# Fitting a minibinder to a fibroblast growth factor family protein

A leucine just short of the target's C-terminus sits in a small helix, offering a hydrophobic handle near the chain's N-terminal segment. The target is a fibroblast growth factor family protein from Hexamitinae, and the binder is a helical, 74-residue minibinder.

Target sequence: MIELANKVQIRLRSQRSKKYLRCNKQGGVDATAGKSPDSVFMVHRINANEFKLQSCENPTQWVACSADGVISENGKGGASCVFIIKHHERDIITLSPKHELDWHIGVDEFGRVLNAKDVPHSPQAAFIIELVNAQILL

Starting binder: NKRPRRILRVISRFFDLVGIENPELLELAQRHVGSGAISAKEQLDFLLQVALVIYQKASPKQRKELKKELRKAR

The binder's third helix lies across both ends of the target chain, its second helix meets the target's Glu3, Ala5 and Arg45, and its fourth reaches that leucine, Leu137. All structures and binding effects here come from computation, not experiment. Each variant is built on, and compared with, the best design so far.

## N22D

Q: Is predicted binding preserved in the N22D variant?

A: Preserved and improved. The binder's loop residue Asn22 only grazes the target's Asn6 and Lys7, whereas Asp22 hydrogen-bonds to Asn6. Its negative charge may also suit the nearby lysine. N22D is carried forward.

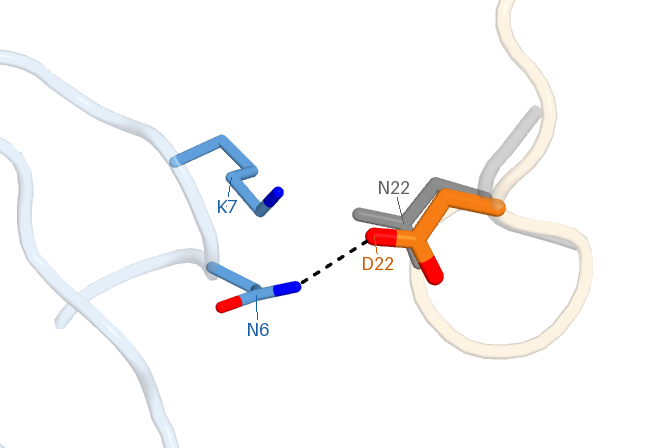
N22D beside the target's Asn6 and Lys7, with the old side chain gray, the new one orange and target residues blue. Dashes in these pictures mark polar contacts in a single prediction; a bond that most other predictions lack is treated as absent in the text.

## Q56R

Q: Does Q56R make the binder bind better?

A: No, predicted binding is far worse. The binder's Gln56 rests against the target's Gln9, and with arginine no reliable complex emerges. A longer, positive side chain may fit poorly so near the target's Lys7.

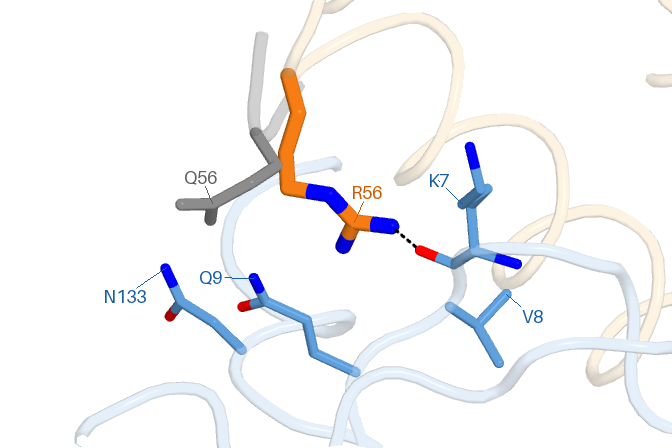
Q56R with the target's Lys7, Val8, Gln9 and Asn133.

## D22N and V53W

Q: Do D22N and V53W damage binding?

A: They do; predicted binding suffers badly, and the binder's placement becomes uncertain. One substitution removes the aspartate bonded to the target's Asn6. The other puts a bulky ring where Val53 fits against the target's Lys7 and Val8. Since the starting design docks with Asn22, crowding by tryptophan is the likelier cause.

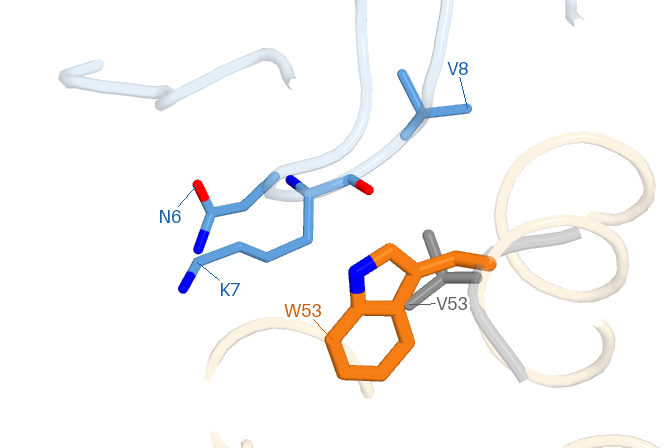
V53W, laid onto the earlier pose, by the target's Asn6, Lys7 and Val8.

## H32Y and F46M

Q: What do H32Y and F46M do to the strength of the complex?

A: They are predicted to strengthen it. The binder's His32 hydrogen-bonds to the target's Glu3; Tyr32 bonds to that residue's backbone and also lies against it. Met46 joins it at Glu3, replacing Phe46's contact with the target's Ala5. Enclosing Glu3 plausibly helps, though the credit cannot be divided. Both are carried forward.

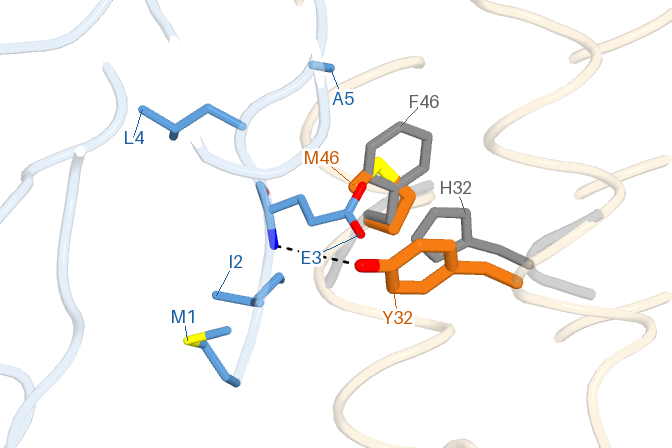
H32Y and F46M along the target's Met1 to Ala5.

## Y32H and L48M

Q: Is the variant with Y32H and L48M predicted to improve on the best design so far?

A: No, it is a step backward. His32 hardly reaches the target's Glu3, and Met48 trades Leu48's contacts with the target's Leu131 and Leu138 for Leu137. Either loss could explain the decline.

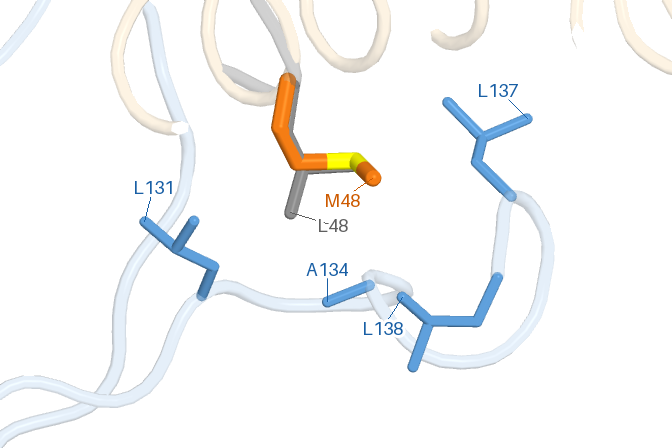
L48M among the target's Leu131, Ala134, Leu137 and Leu138.

## Y32F and L52N

Q: Is predicted binding preserved with Y32F and L52N?

A: No, it is greatly reduced. Phe32 touches the target's Ile2 and Glu3 but lacks the hydroxyl for a hydrogen bond. Leu52 nestles among the target's Leu131, Asn133, Ala134 and Leu137; Asn52 turns instead to Val8 and the backbone of Gln9 and Val132. The binder's Tyr55 and Lys67 also lose Leu137. The new polar bonds apparently cannot make up for these losses.

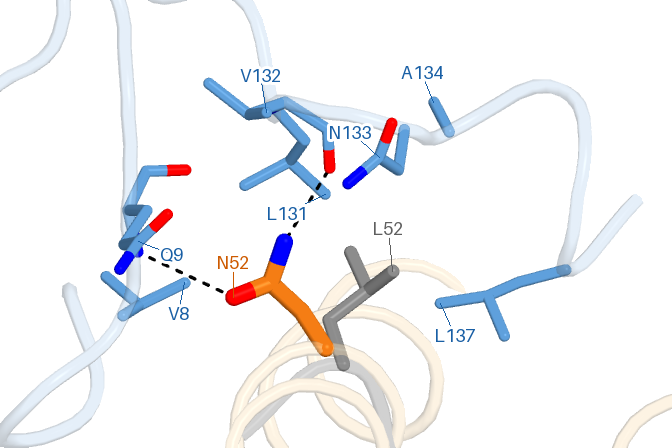
L52N with the target's Val8, Gln9, Leu131, Val132 and Leu137.

## L28K and A51G

Q: Do L28K and A51G make the binder bind better?

A: No, modelled binding falls sharply. Leu28 leans on the target's Arg45. Lys28 gains a salt bridge to the target's Glu3 but brings positive charge near that arginine, while the binder's Tyr32 and Met46 lose their packing on Glu3. Gly51, like alanine, scarcely touches the target's Leu137, though glycine may loosen the third helix.

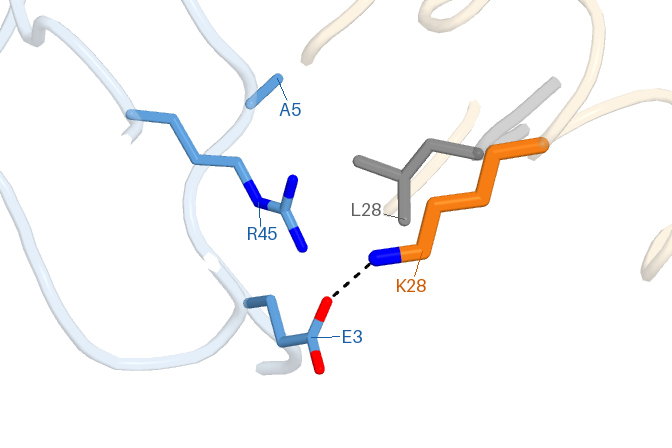
L28K with the target's Glu3, Ala5 and Arg45.

## V53Q and R74L

Q: Do V53Q and R74L damage binding?

A: They do, severely: the prediction yields no trustworthy arrangement. Glutamine puts a longer, polar group where Val53 meets the target's Lys7 and Val8. Leucine lacks the side-chain donors of Arg74, which hydrogen-bonds to the backbone of the target's Leu137 and Leu138. Either change could be responsible.

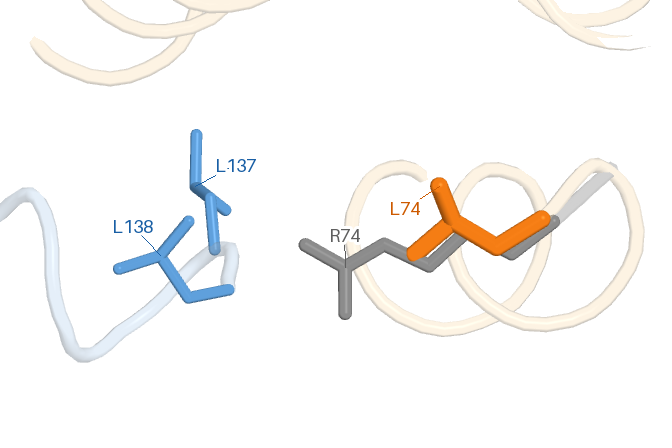
R74L, laid onto the earlier pose, by the target's Leu137 and Leu138.

## Q49E and L70Q

Q: What do Q49E and L70Q do to the strength of the complex?

A: They greatly weaken the predicted complex, leaving no dependable pose. The binder's Gln49 hydrogen-bonds to the backbone of the target's Glu3 and Ala5, amid Leu4, Val8 and Leu131. Glutamate loses the amide donor and would bury a charge there. Meanwhile, Gln70 replaces a hydrophobic partner of the target's Leu137 with a polar one.

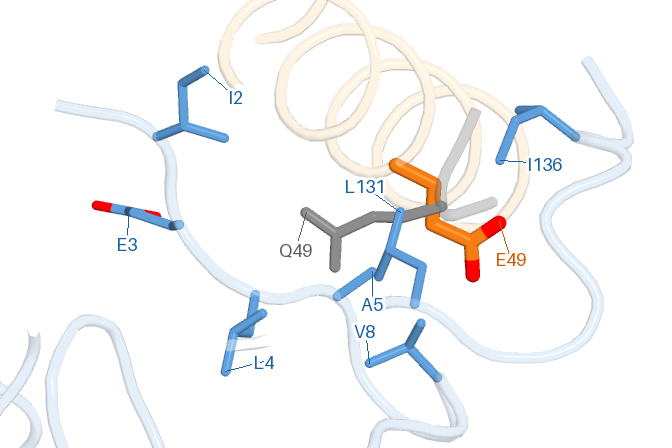
Q49E with the target's Glu3, Leu4, Ala5, Val8 and Leu131.

## D22Q

Q: Is D22Q predicted to improve on the best design so far?

A: No, it is a step back. Gln22 keeps the hydrogen bond to the target's Asn6 and adds contact with Lys7, so contacts alone do not explain this. Aspartate's charge may be what matters, since neutral asparagine also fares worse.

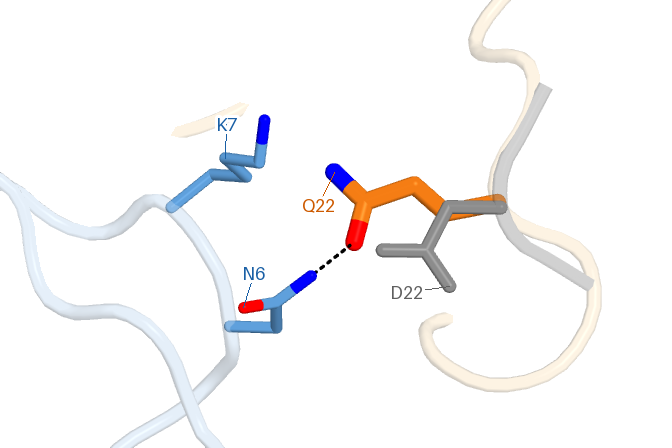
D22Q beside the target's Asn6 and Lys7.

## V53D

Q: Is predicted binding preserved in the V53D variant?

A: No, it drops steeply, and the binder finds no convincing position. One might expect aspartate to pair with the target's Lys7. However, Val53 packs against both Lys7 and Val8, and a carboxylate there probably sheds water without adequate compensation.

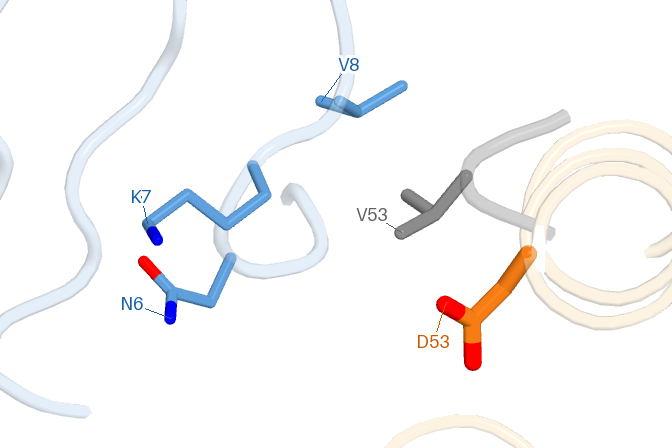
V53D by the target's Asn6, Lys7 and Val8.

## L70S

Q: Does L70S make the binder bind better?

A: No, computed binding is much worse. Ser70 exchanges leucine's packing on the target's Leu137 for a backbone hydrogen bond to Ile136. Far away, the binder's Asp22, Leu25 and Leu28 lose their target contacts. This suggests that Leu70 helps seat the whole binder.

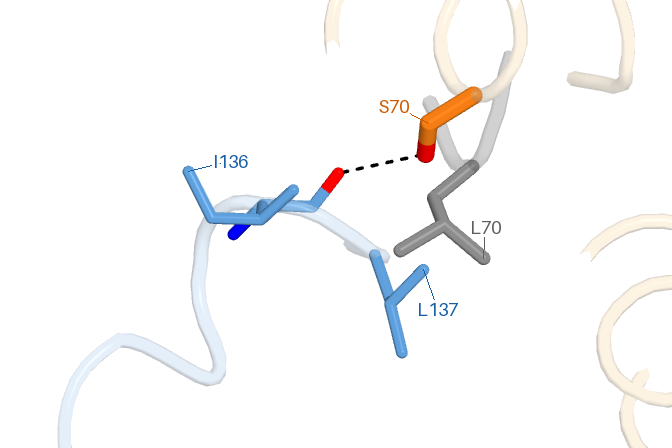
L70S by the target's Ile136 and Leu137, with the old binder laid onto the new pose.

## Q49L and L70D

Q: Do Q49L and L70D damage binding?

A: They do; predicted binding suffers heavily, with no credible docking. Leu49 cannot reproduce glutamine's hydrogen bonds to the target's Glu3 and Ala5, and Asp70 brings charge to the target's Leu137. Because losing Leu70 is already costly, the effect of Q49L remains unclear.

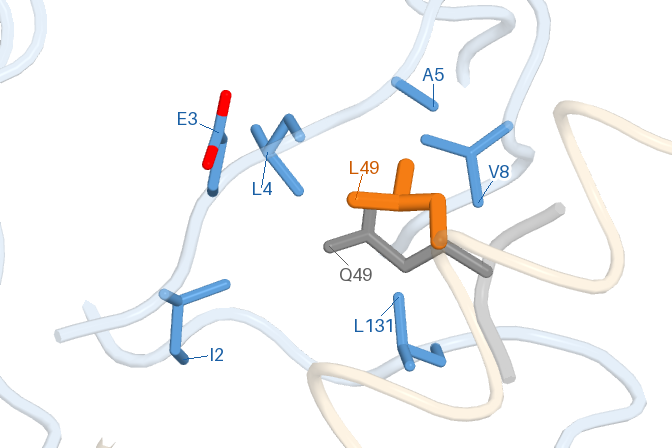
Q49L with the target's Glu3, Leu4, Ala5, Val8 and Leu131.

## Q49D and V53N

Q: What do Q49D and V53N do to the strength of the complex?

A: They weaken it greatly in the prediction, and no pose is secure. Aspartate is shorter than Gln49 and cannot donate hydrogen bonds to the target's backbone. Asparagine makes position 53 polar. Together they probably spoil the fit around the target's Val8, which both original residues touch.

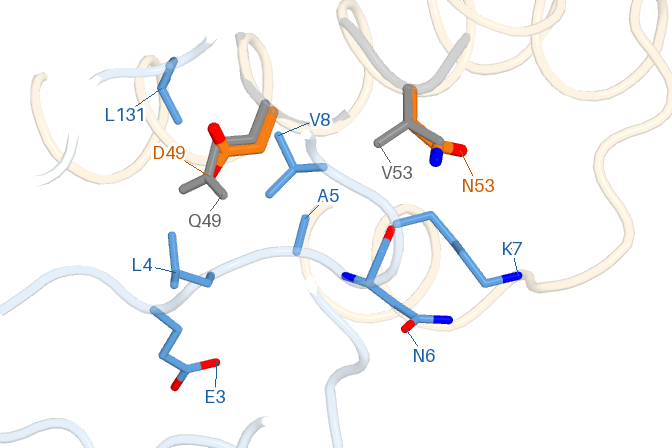
Q49D and V53N, laid onto the earlier pose, by the target's Glu3 to Val8 and Leu131.

## V53E

Q: Is V53E predicted to improve on the best design so far?

A: No, it is a large step backward, again without a reliable complex. Glutamate reaches farther than aspartate but does no better at replacing valine against the target's Lys7 and Val8. The spot seems to need a compact, nonpolar group.

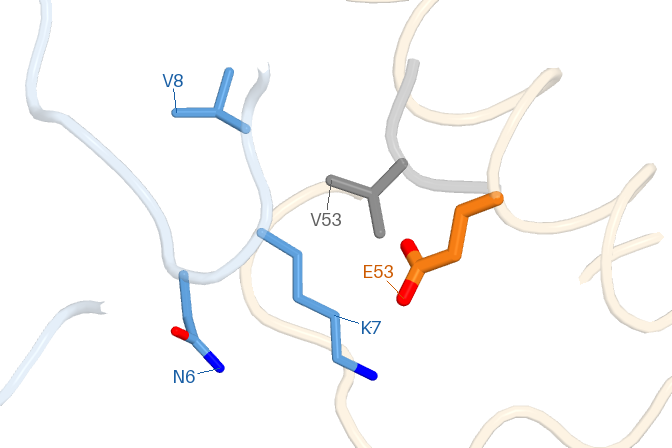
V53E by the target's Asn6, Lys7 and Val8.

## L25N and D45Y

Q: Is predicted binding preserved with L25N and D45Y?

A: Preserved and improved. Leu25 touches the target's Ala5, whereas Asn25 rests on Asn6 and hydrogen-bonds to its backbone. The binder's Asp45 meets only the target's Ile2; Tyr45 spans Ile2 and Leu131, a plausibly better match for these hydrophobic residues. The binder's Glu24 gains a salt bridge to the target's Arg45, although Asp22 loses its bond to Asn6. Both substitutions are carried forward, their separate effects unknown.

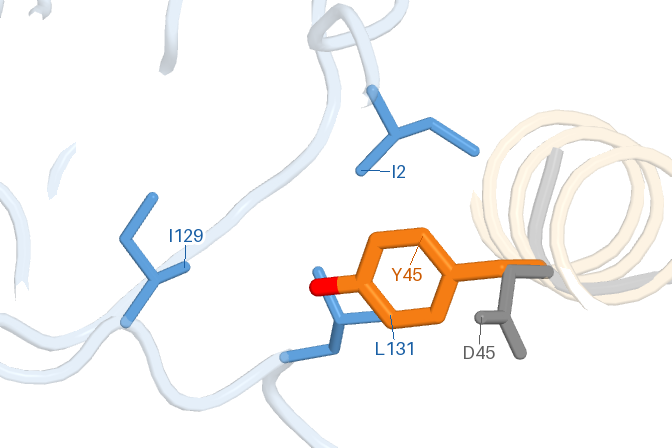
D45Y with the target's Ile2, Ile129 and Leu131.

## L28Y and L48V

Q: Do L28Y and L48V make the binder bind better?

A: No, predicted binding is far poorer. Leu28 now only brushes the target, and Tyr28 adds packing on its Glu3 and Ala5 plus a backbone hydrogen bond to Glu3. But the shorter Val48 hardly reaches the target's Leu131 and Leu138. That lost packing may outweigh the gains, though neither substitution is tested alone.

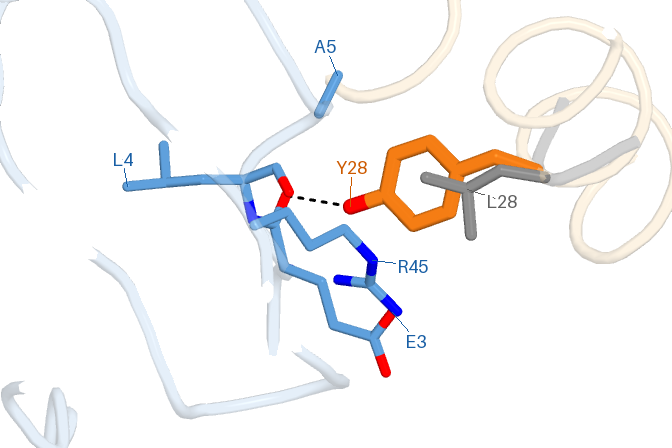
L28Y with the target's Glu3, Leu4, Ala5 and Arg45.

## E24A and M46V

Q: Do E24A and M46V damage binding?

A: They don't; predicted binding is about the same. Ala24 gives up glutamate's links to the target's Asn6 and Arg45, and Val46 largely withdraws from the target's Glu3, which the binder's Leu28 now contacts. The lost contacts seem dispensable or compensated. The best design so far stays unchanged.

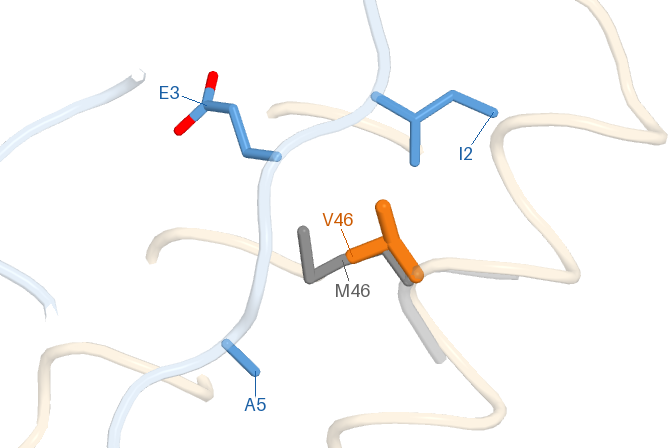
M46V by the target's Ile2, Glu3 and Ala5.

## Y45F and V53A

Q: What do Y45F and V53A do to the strength of the complex?

A: They are predicted to weaken it greatly. The binder's Phe45 retains tyrosine's contacts with the target's Ile2 and Leu131 and adds Leu4. Ala53 loses valine's hold on the target's Lys7 and Val8, and the binder's Glu24 loses its salt bridge. An underfilled position 53 is the likelier cause, though it is not isolated here.

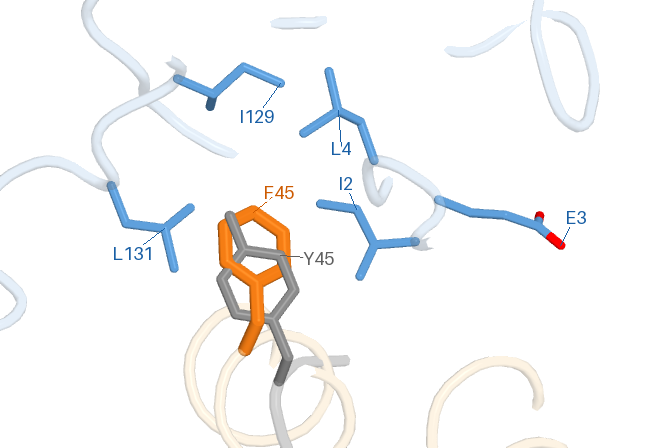
Y45F with the target's Ile2, Leu4 and Leu131.

## What the target wants

The best design overall carries N22D, L25N, H32Y, D45Y and F46M. It is predicted to bind far better than the start, with a confidently modelled interface.

Final binder: NKRPRRILRVISRFFDLVGIEDPENLELAQRYVGSGAISAKEQLYMLLQVALVIYQKASPKQRKELKKELRKAR

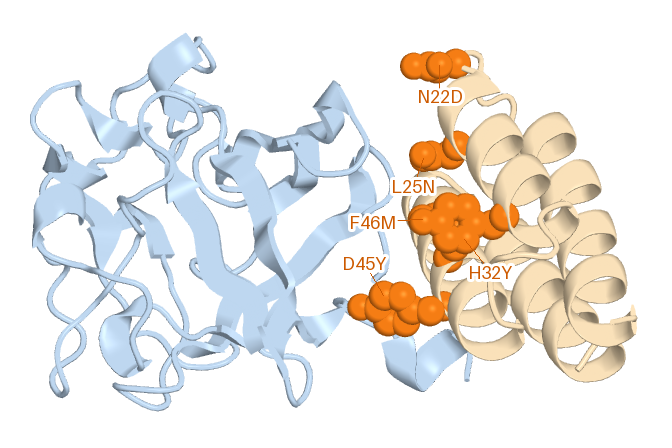
The final complex, target pale blue and binder pale orange, with side chains that differ from the start as orange spheres.

The predictions favor a hydrophobic grip on the target's C-terminal end, with binder leucines at 48, 52 and 70 covering Leu131, Leu137 and Leu138. They favor valine at 53 against the target's Lys7 and Val8, and glutamine at 56 against Gln9. The binder's Gln49 and Arg74 supply hydrogen bonds to the target's backbone and look worth keeping, although both are changed only in pairs.

Around this core, the favored binder has Asp22 and Asn25 near the target's Asn6, Tyr32 at Glu3, and Tyr45 across Ile2 and Leu131. Binder positions 24 and 46 appear more forgiving.

The predictions argue against charge at binder position 53, arginine at 56 and a polar residue at 70. Paired substitutions also caution against resizing 53, shortening 48, making 52 polar or placing lysine at 28 near the target's Arg45. In these models, a new hydrogen bond seldom repays the loss of close hydrophobic packing in the core.